Interviewer: The target is a tetratricopeptide repeat protein from Demerecviridae: MKASNLVALANIIETNASDYAVISITDNAIDGLTVVLERVDSGHVLTVQGDTLSELEQAIINGVQPF

The starting binder is an antibody Fv: VH: QVQLVQSGAEVKKPGSSVKVSCKASGGSFYLFEVGWVRQAPGQGLEWVGSVISVVGRTNYARKFQGRVTITADKSSNIAYMELTSLRFEDTAVYYCARDPPVKEGGYTSINNGLFGVWGQGTTVTVSS VL: QSALTQPPSASGSPGQSVTISCTGTYNDIGRYNYVSWYQQHAGKVPKLMIFEVSKRPSGVPDRFSGSKSGNTASLTVSGLQAEDEADYYCSSIRSTNYRVVFGGGTKLTVL

Folding the sequences together gives this model.
Amino acid sequence: MKASNLVALANIIETNASDYAVISITDNAIDGLTVVLERVDSGHVLTVQGDTLSELEQAIINGVQPF
Amino acid sequence: QVQLVQSGAEVKKPGSSVKVSCKASGGSFYLFEVGWVRQAPGQGLEWVGSVISVVGRTNYARKFQGRVTITADKSSNIAYMELTSLRFEDTAVYYCARDPPVKEGGYTSINNGLFGVWGQGTTVTVSS
Amino acid sequence: QSALTQPPSASGSPGQSVTISCTGTYNDIGRYNYVSWYQQHAGKVPKLMIFEVSKRPSGVPDRFSGSKSGNTASLTVSGLQAEDEADYYCSSIRSTNYRVVFGGGTKLTVL
């Protein structure tokens, strides 16, 4: 994964999931680009996957849970 | 393609314990929720518990709290469910299950309770 | 004592539509969009049909659709076919403790 894509992903997470910590980011042939987030106050675990940053952004937006 | 293969059927006496294994191939458990779901004869699906290894968290159904232990081993890619103090009503088929494969359908994987890949089931019979 | 209430049975004739309801509390259904539906043919393992209320995994026909209104989720099977005869289970995640809850199951009969 290119460094510029990692910076863009970090911005997506900060914008849409600021109360989640980044636990893991992996990019491999079996599981694809996979991001694991954990909400710092409740411990809600969100695993998102996508082929593009746009897909990841939408998956994060759809998966994060409000109070 | 992720496949889950479970250990064989067990016949146990009341008061004993059972440990069922679930091995993944074509994918891993570490980043995903691995859950255990049972089904007594003629009955519905019942969640026993889950593990999310990457965050070191387990969650168990209230009725099993205190007598179930669910683990997953990263290096072997095997998950386990151990149920102790067995009763006649624990007779059931026990399924392991994992989150669905991620490259299809644009999944958002919510690691609690989304079971897209199922093992074949392990029959546990508790009888005297 | 299933946390989610489903009708024990439902039926329809080939080509018709059938809707199966799944009712819980705000914390079981209403708050989050975690509702899933599973199909189980007799003697087979469950198969995921719907996730996140209304999304279909690849390979699931578009005649299977899901929705939610308030604390009630629904699975609709349109264009009913003989192979749709099976047990159907809803599930969700309880928002207060992240425990998984299942409905009691609905036996769908194709007449």

Where do they meet?

Designer: With each chain numbered sequentially, the heavy-chain loops cover target strand residues including Val36, Val45 and Thr47, and reach Ala59 on a helix. The light chain lies near target Ser42, His44, Gln65 and Phe67. All structures and binding outcomes here are computed predictions, not measurements.

Interviewer: What happens with asparagine in place of light-chain Tyr34?

Designer: This CDR-L1 tyrosine hydrogen-bonds to target His44 and rests against Gln65. The design ranks about level with the start, which remains the working design. Asparagine touches target Phe67 instead, and heavy-chain Tyr107 meets target Ala59, so gains may offset losses.

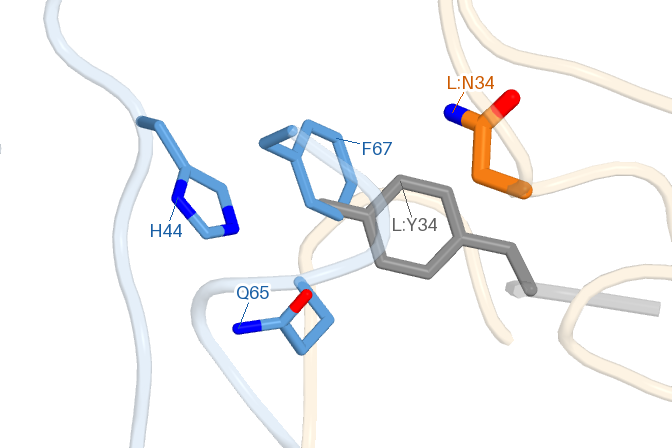
Asparagine (orange) in place of light-chain Tyr34 (gray), with target His44, Gln65 and Phe67 in blue. Here and below, any dashes link polar atoms that lie close in one sampled model; the discussion ignores those that don't recur across predictions.

Interviewer: And valine in place of heavy-chain Ser109?

Designer: The serine, in CDR-H3, only grazes target Leu46, Thr47 and Val48. Predicted binding is much stronger, and this becomes the working design. Valine packs against target Ala59, probably filling a nonpolar space. Heavy-chain Tyr107 and Asn112 gain hydrogen bonds to target Asn62 and the Val45 backbone, respectively, while CDR-H1 gives up some contact.

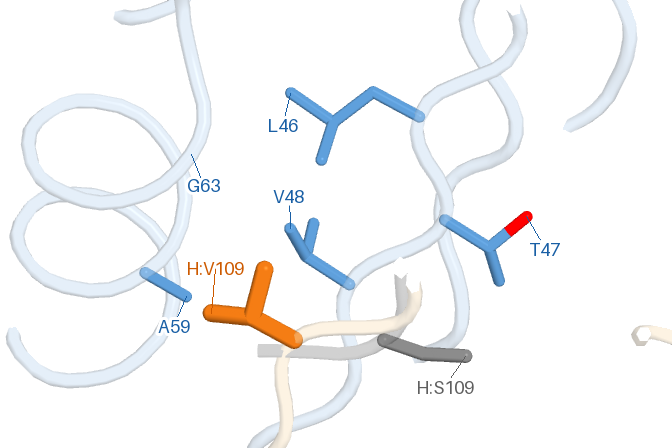
Valine in place of heavy-chain Ser109, with target Leu46, Thr47, Val48, Ala59 and Gly63.

Interviewer: What about glycine in place of heavy-chain Pro101?

Designer: That CDR-H3 proline has no lasting contact with the target. The design comes out far behind in the prediction. Glycine makes none either, so contacts don't explain it; the rigid proline may help hold the loop's shape.

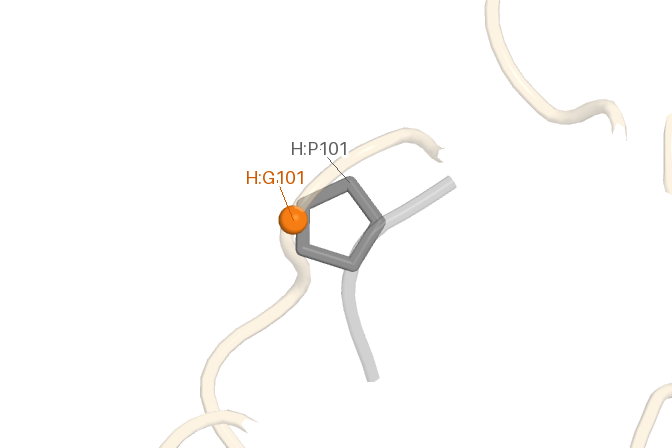
Glycine in place of heavy-chain Pro101, with no target residue close enough to show.

Interviewer: Suppose we have glutamate in place of heavy-chain Tyr107 and lysine in place of light-chain Tyr32?

Designer: The heavy-chain tyrosine lies against target Glu55, Gln58 and Ala59 and hydrogen-bonds to Asn62. The light-chain one bonds to target Arg39 and touches Gln65. The calculation strongly disfavors the pair and gives no reliable pose. Repulsion from target Glu55 and Arg39 is plausible, as is lost aromatic packing, but neither mutation can be singled out.

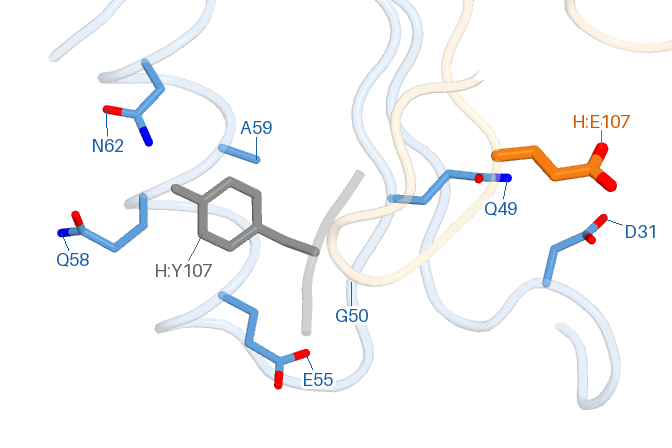
Glutamate in place of heavy-chain Tyr107, laid onto the earlier pose, with target residues including Glu55, Gln58, Ala59 and Asn62.

Interviewer: How about tyrosine in place of light-chain Arg94, with aspartate in place of light-chain Asn97?

Designer: Both sit in CDR-L3, where the arginine has no stable target contact and the asparagine brushes target Ser42. The pair ranks higher and joins the working design. Each new residue hydrogen-bonds through its backbone to target His44. The loop may sit better, though the credit can't be divided.

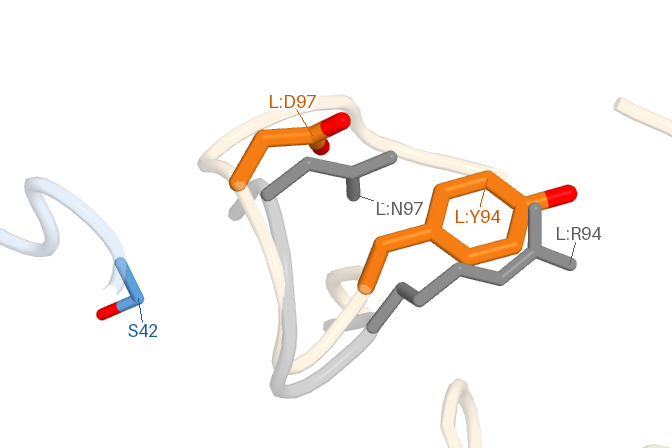
Tyrosine in place of light-chain Arg94 and aspartate in place of light-chain Asn97, with target Ser42.

Interviewer: What does proline in place of heavy-chain Ile110 do?

Designer: The isoleucine packs against target Thr47, and their backbones share a hydrogen bond. Predicted binding is much weaker. The pose shifts, proline only skims target Leu46, Thr47 and Gly63, and heavy-chain Tyr107 loses packing on the helix. Proline lacks an amide hydrogen and restricts the backbone, which probably prevents pairing with the strand.

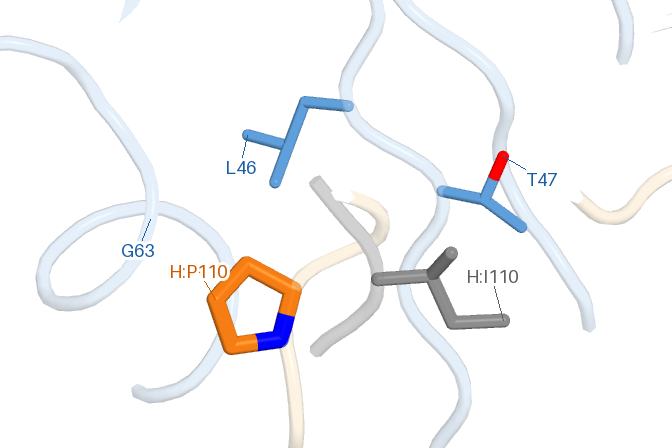
Proline in place of heavy-chain Ile110, with target Leu46, Thr47 and Gly63.

Interviewer: And asparagine in place of both heavy-chain Val109 and light-chain Tyr94?

Designer: The valine contacts target Ala59, and the tyrosine's backbone bonds to target His44. This design ranks far lower. Both contacts disappear, the binder shifts, and heavy-chain Tyr107 leaves target Glu55 and Gln58. A polar amide may suit the valine's niche poorly, but the light-chain mutation could also contribute.

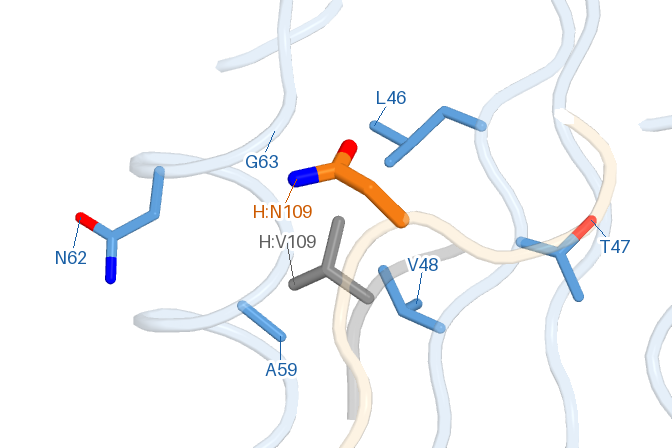
Asparagine in place of heavy-chain Val109, with target residues including Leu46, Thr47, Ala59 and Asn62.

Interviewer: What about proline in place of heavy-chain Tyr107?

Designer: That ring spans the target helix at Glu55, Gln58 and Ala59, with a hydrogen bond to Asn62. The mutation is heavily disfavored by the calculation. Proline keeps no regular contact, and heavy-chain Glu104 also loses its bond to target Asn62. Packing gained elsewhere apparently cannot replace the tyrosine's broad surface and polar tip.

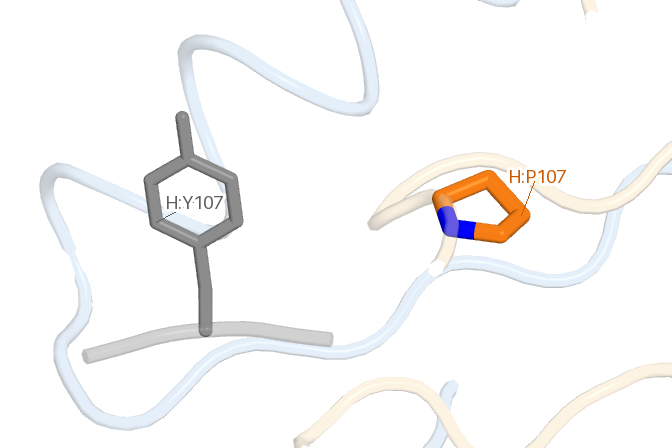
Proline in place of heavy-chain Tyr107, with the old binder laid onto the new pose and no target residue near enough to show.

Interviewer: Take aspartate in place of heavy-chain Asn111 and asparagine in place of light-chain Arg31. What follows?

Designer: Heavy-chain Asn111 lightly touches target Val45, Leu46 and Gly63. The arginine bonds to the backbone of target Pro66 and Phe67, while close to the similarly charged Arg39. The design comes out behind in the prediction. Aspartate bonds to target His44 and packs against it and Phe67, but the new light-chain asparagine loses hold of the target. Losing the arginine's bonds may outweigh the gain.

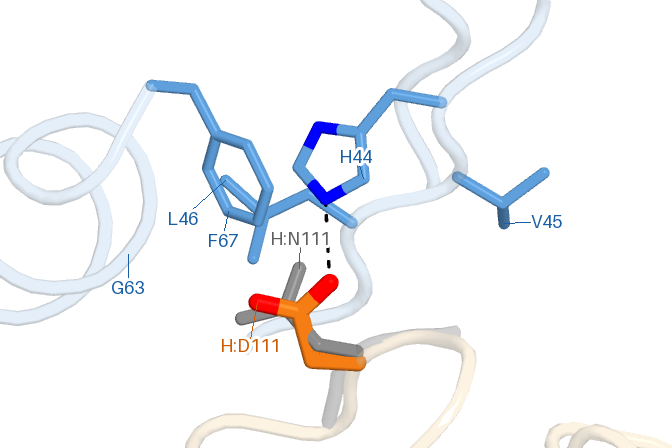
Aspartate in place of heavy-chain Asn111, with target His44, Val45, Leu46, Gly63 and Phe67.

Interviewer: And leucine in place of light-chain Asn33?

Designer: This CDR-L1 residue bonds through its backbone to target Gln65. The design ranks much lower. Leucine keeps that bond and adds packing against target Pro66 and Phe67. However, hydrogen bonds from light-chain Tyr32 to target Arg39 and from heavy-chain Glu104 to target Asn62 vanish, suggesting that accommodating leucine disturbs other contacts.

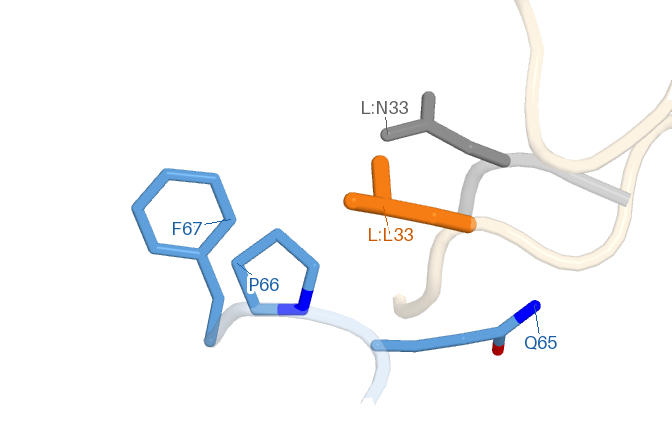
Leucine in place of light-chain Asn33, with target Gln65, Pro66 and Phe67.

Interviewer: How does isoleucine in place of heavy-chain Pro100 fare?

Designer: This proline, early in CDR-H3, makes no persistent target contact. Predicted binding is stronger, so the mutation enters the working design. Isoleucine also stays off the target, but heavy-chain Asn111 now bonds to target His44 and, along with light-chain Tyr32, packs against target Phe67. Some light-chain contacts with target Gln65 and His44 go. The benefit is presumably indirect, through loop shape.

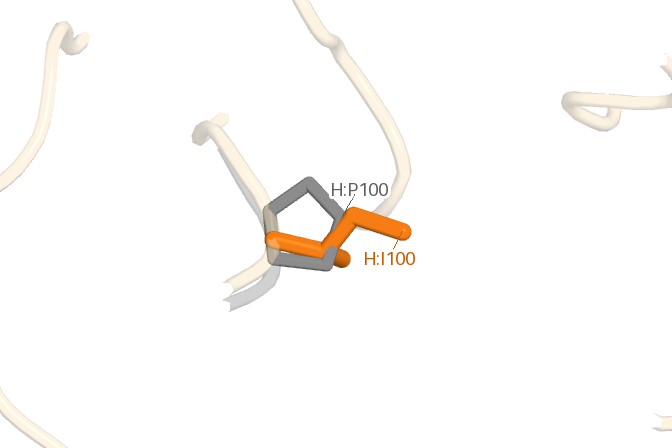
Isoleucine in place of heavy-chain Pro100, with no target residue close enough to show.

Interviewer: What about aspartate in place of heavy-chain Thr108, plus arginine in place of light-chain Tyr32?

Designer: The threonine pairs backbones with target Gln49, while the tyrosine bonds to target Arg39 and leans on Phe67. This design falls far behind in the prediction. Aspartate preserves the pairing, and arginine packs against target Phe67 and bonds to its backbone. It also puts a positive charge beside target Arg39, a likely cost, though the aspartate may share responsibility.

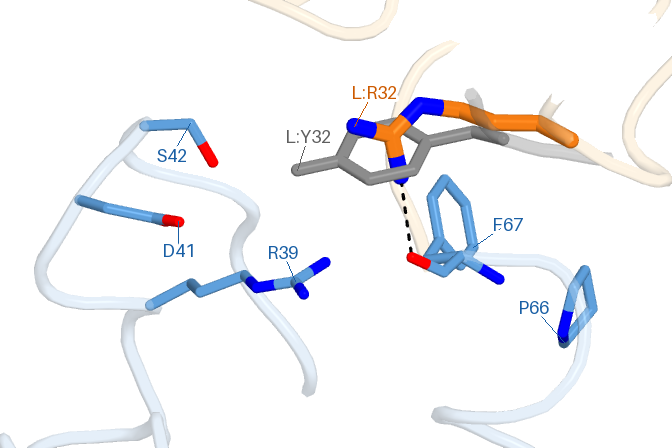
Arginine in place of light-chain Tyr32, with target Arg39, Asp41, Ser42, Pro66 and Phe67.

Interviewer: And serine in place of heavy-chain Ile110?

Designer: The isoleucine holds target Thr47 through packing and backbone pairing. The calculation strongly disfavors serine. Both contacts survive, although heavy-chain Asn111 leaves target Phe67 and light-chain Tyr32 loses its bond to target Arg39. Local contacts explain little; isoleucine's branched, nonpolar bulk may brace the loop in a way neither serine nor proline can.

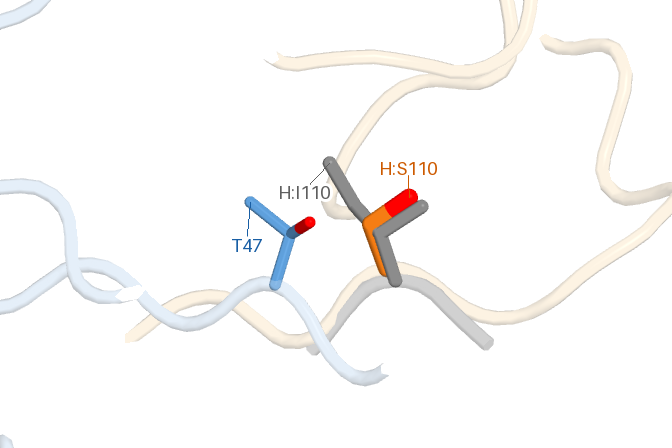
Serine in place of heavy-chain Ile110, with target Thr47.

Interviewer: What comes of serine in place of heavy-chain Glu104 with tyrosine in place of heavy-chain Asn111?

Designer: The glutamate now only grazes target Asn62, and the asparagine engages target His44 and Phe67. Predicted binding is essentially unchanged, and the working design stays. Serine makes no stable contact, tyrosine rests on target Gly63, and CDR-L1 rearranges its contacts. Those exchanges may roughly cancel.

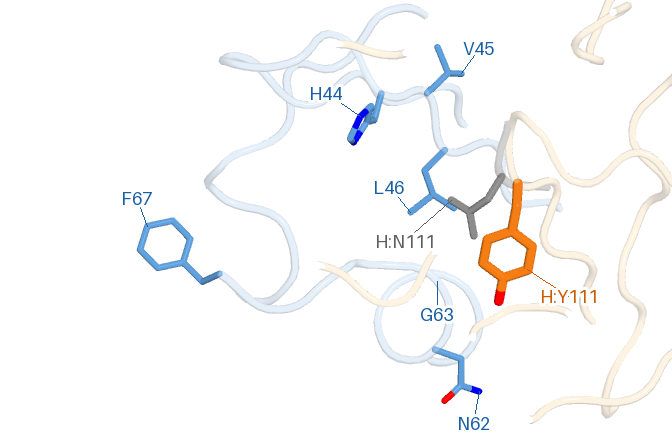
Tyrosine in place of heavy-chain Asn111, with target residues including His44, Asn62, Gly63 and Phe67.

Interviewer: How about alanine in place of heavy-chain Val109?

Designer: The valine sits against target Ala59. With alanine, the design ranks far lower. The shorter side chain only brushes target Leu46, Thr47 and Val48, as the original serine does. Being nonpolar seems insufficient without the bulk to reach the helix.

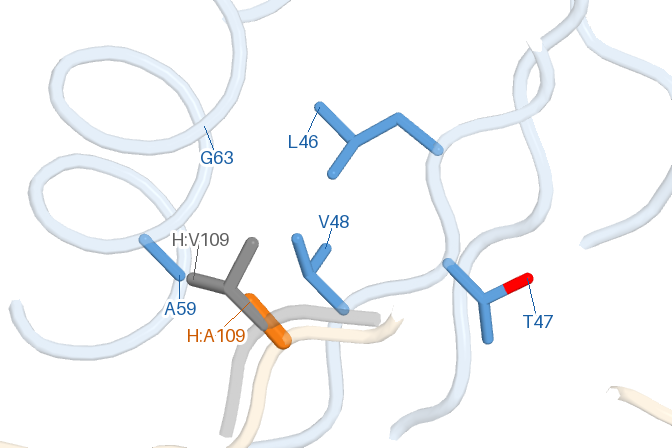
Alanine in place of heavy-chain Val109, with target Leu46, Thr47, Val48, Ala59 and Gly63.

Interviewer: And tyrosine in place of heavy-chain Phe32, together with asparagine in place of heavy-chain Val109?

Designer: The CDR-H1 phenylalanine has no consistent target contact, while the valine has its packing against target Ala59. Predicted binding is much weaker. Tyrosine stays unengaged, and asparagine hydrogen-bonds to that alanine's backbone. The bond may not repay the cost of removing water from an amide, although this mutation isn't seen alone.

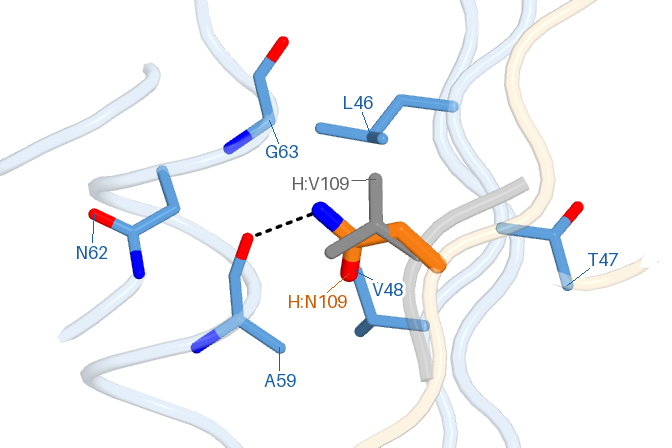
Asparagine in place of heavy-chain Val109, with target residues including Val48, Ala59, Asn62 and Gly63.

Interviewer: What happens with tyrosine in place of light-chain Arg31?

Designer: The arginine sits near target Arg39, positive beside positive. The mutation is disfavored by the calculation. Tyrosine scarcely reaches target Pro66 and Phe67, and neighboring light-chain Tyr32 loses its contacts with target Arg39 and Phe67. Relieving the repulsion apparently fails to compensate, even with new hydrogen bonds from light-chain Tyr34.

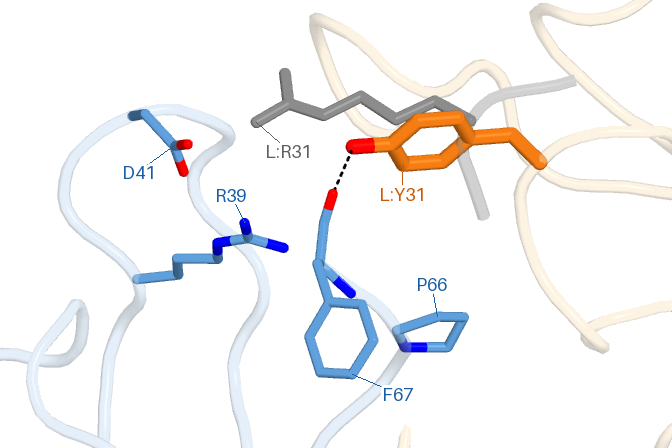
Tyrosine in place of light-chain Arg31, with target Arg39, Asp41, Pro66 and Phe67.

Interviewer: And histidine in place of heavy-chain Asn112?

Designer: This CDR-H3 asparagine hydrogen-bonds to the backbone of target Val45. The design ranks lower. Histidine touches that valine without the bond, and some contacts with target Pro66 and Phe67 disappear. The smaller amide probably fits the strand's backbone better than a ring does.

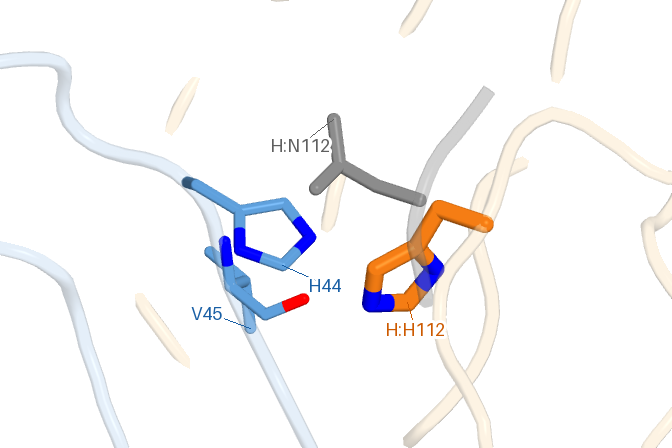
Histidine in place of heavy-chain Asn112, with target His44 and Val45.

Interviewer: Which design ranks highest overall?

Designer: The one with valine in place of heavy-chain Ser109, isoleucine in place of heavy-chain Pro100, tyrosine in place of light-chain Arg94 and aspartate in place of light-chain Asn97. It comes out far ahead of the start in the prediction, with a confidently modeled interface.

Its sequence is: VH: QVQLVQSGAEVKKPGSSVKVSCKASGGSFYLFEVGWVRQAPGQGLEWVGSVISVVGRTNYARKFQGRVTITADKSSNIAYMELTSLRFEDTAVYYCARDIPVKEGGYTVINNGLFGVWGQGTTVTVSS VL: QSALTQPPSASGSPGQSVTISCTGTYNDIGRYNYVSWYQQHAGKVPKLMIFEVSKRPSGVPDRFSGSKSGNTASLTVSGLQAEDEADYYCSSIYSTDYRVVFGGGTKLTVL

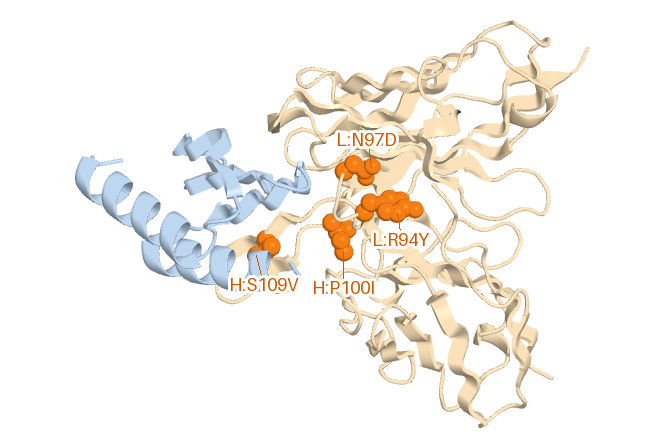
The whole final complex, with the target pale blue, the binder pale orange and side chains that differ from the start as orange spheres.

Interviewer: So what does this target want from a binder?

Designer: The predictions favor a CDR-H3 that engages strand and helix together. Heavy-chain Thr108 and Ile110 pair backbones with target Gln49 and Thr47, and the amide of heavy-chain Asn112 bonds to the target Val45 backbone. Toward the helix, they favor tyrosine at heavy-chain 107 and a branched, nonpolar valine at 109.

Around that core, heavy-chain Leu31, Ile52, Val54 and Val55 cover the target strands, and heavy-chain Arg57 forms a salt bridge with target Glu38, though none of these is varied. CDR-L1 holds target Pro66 and Phe67, with an uncharged tyrosine at light-chain 32 bonding to target Arg39. Residues off the interface matter too, with isoleucine favored at heavy-chain 100 and proline at 101.

The calculation disfavors small or polar residues at heavy-chain 109 and 110, proline at heavy-chain 107 or 110, and the replacements seen for light-chain Arg31 and Asn33. Positive charge at light-chain 32 also looks costly, though that evidence comes only from paired mutations.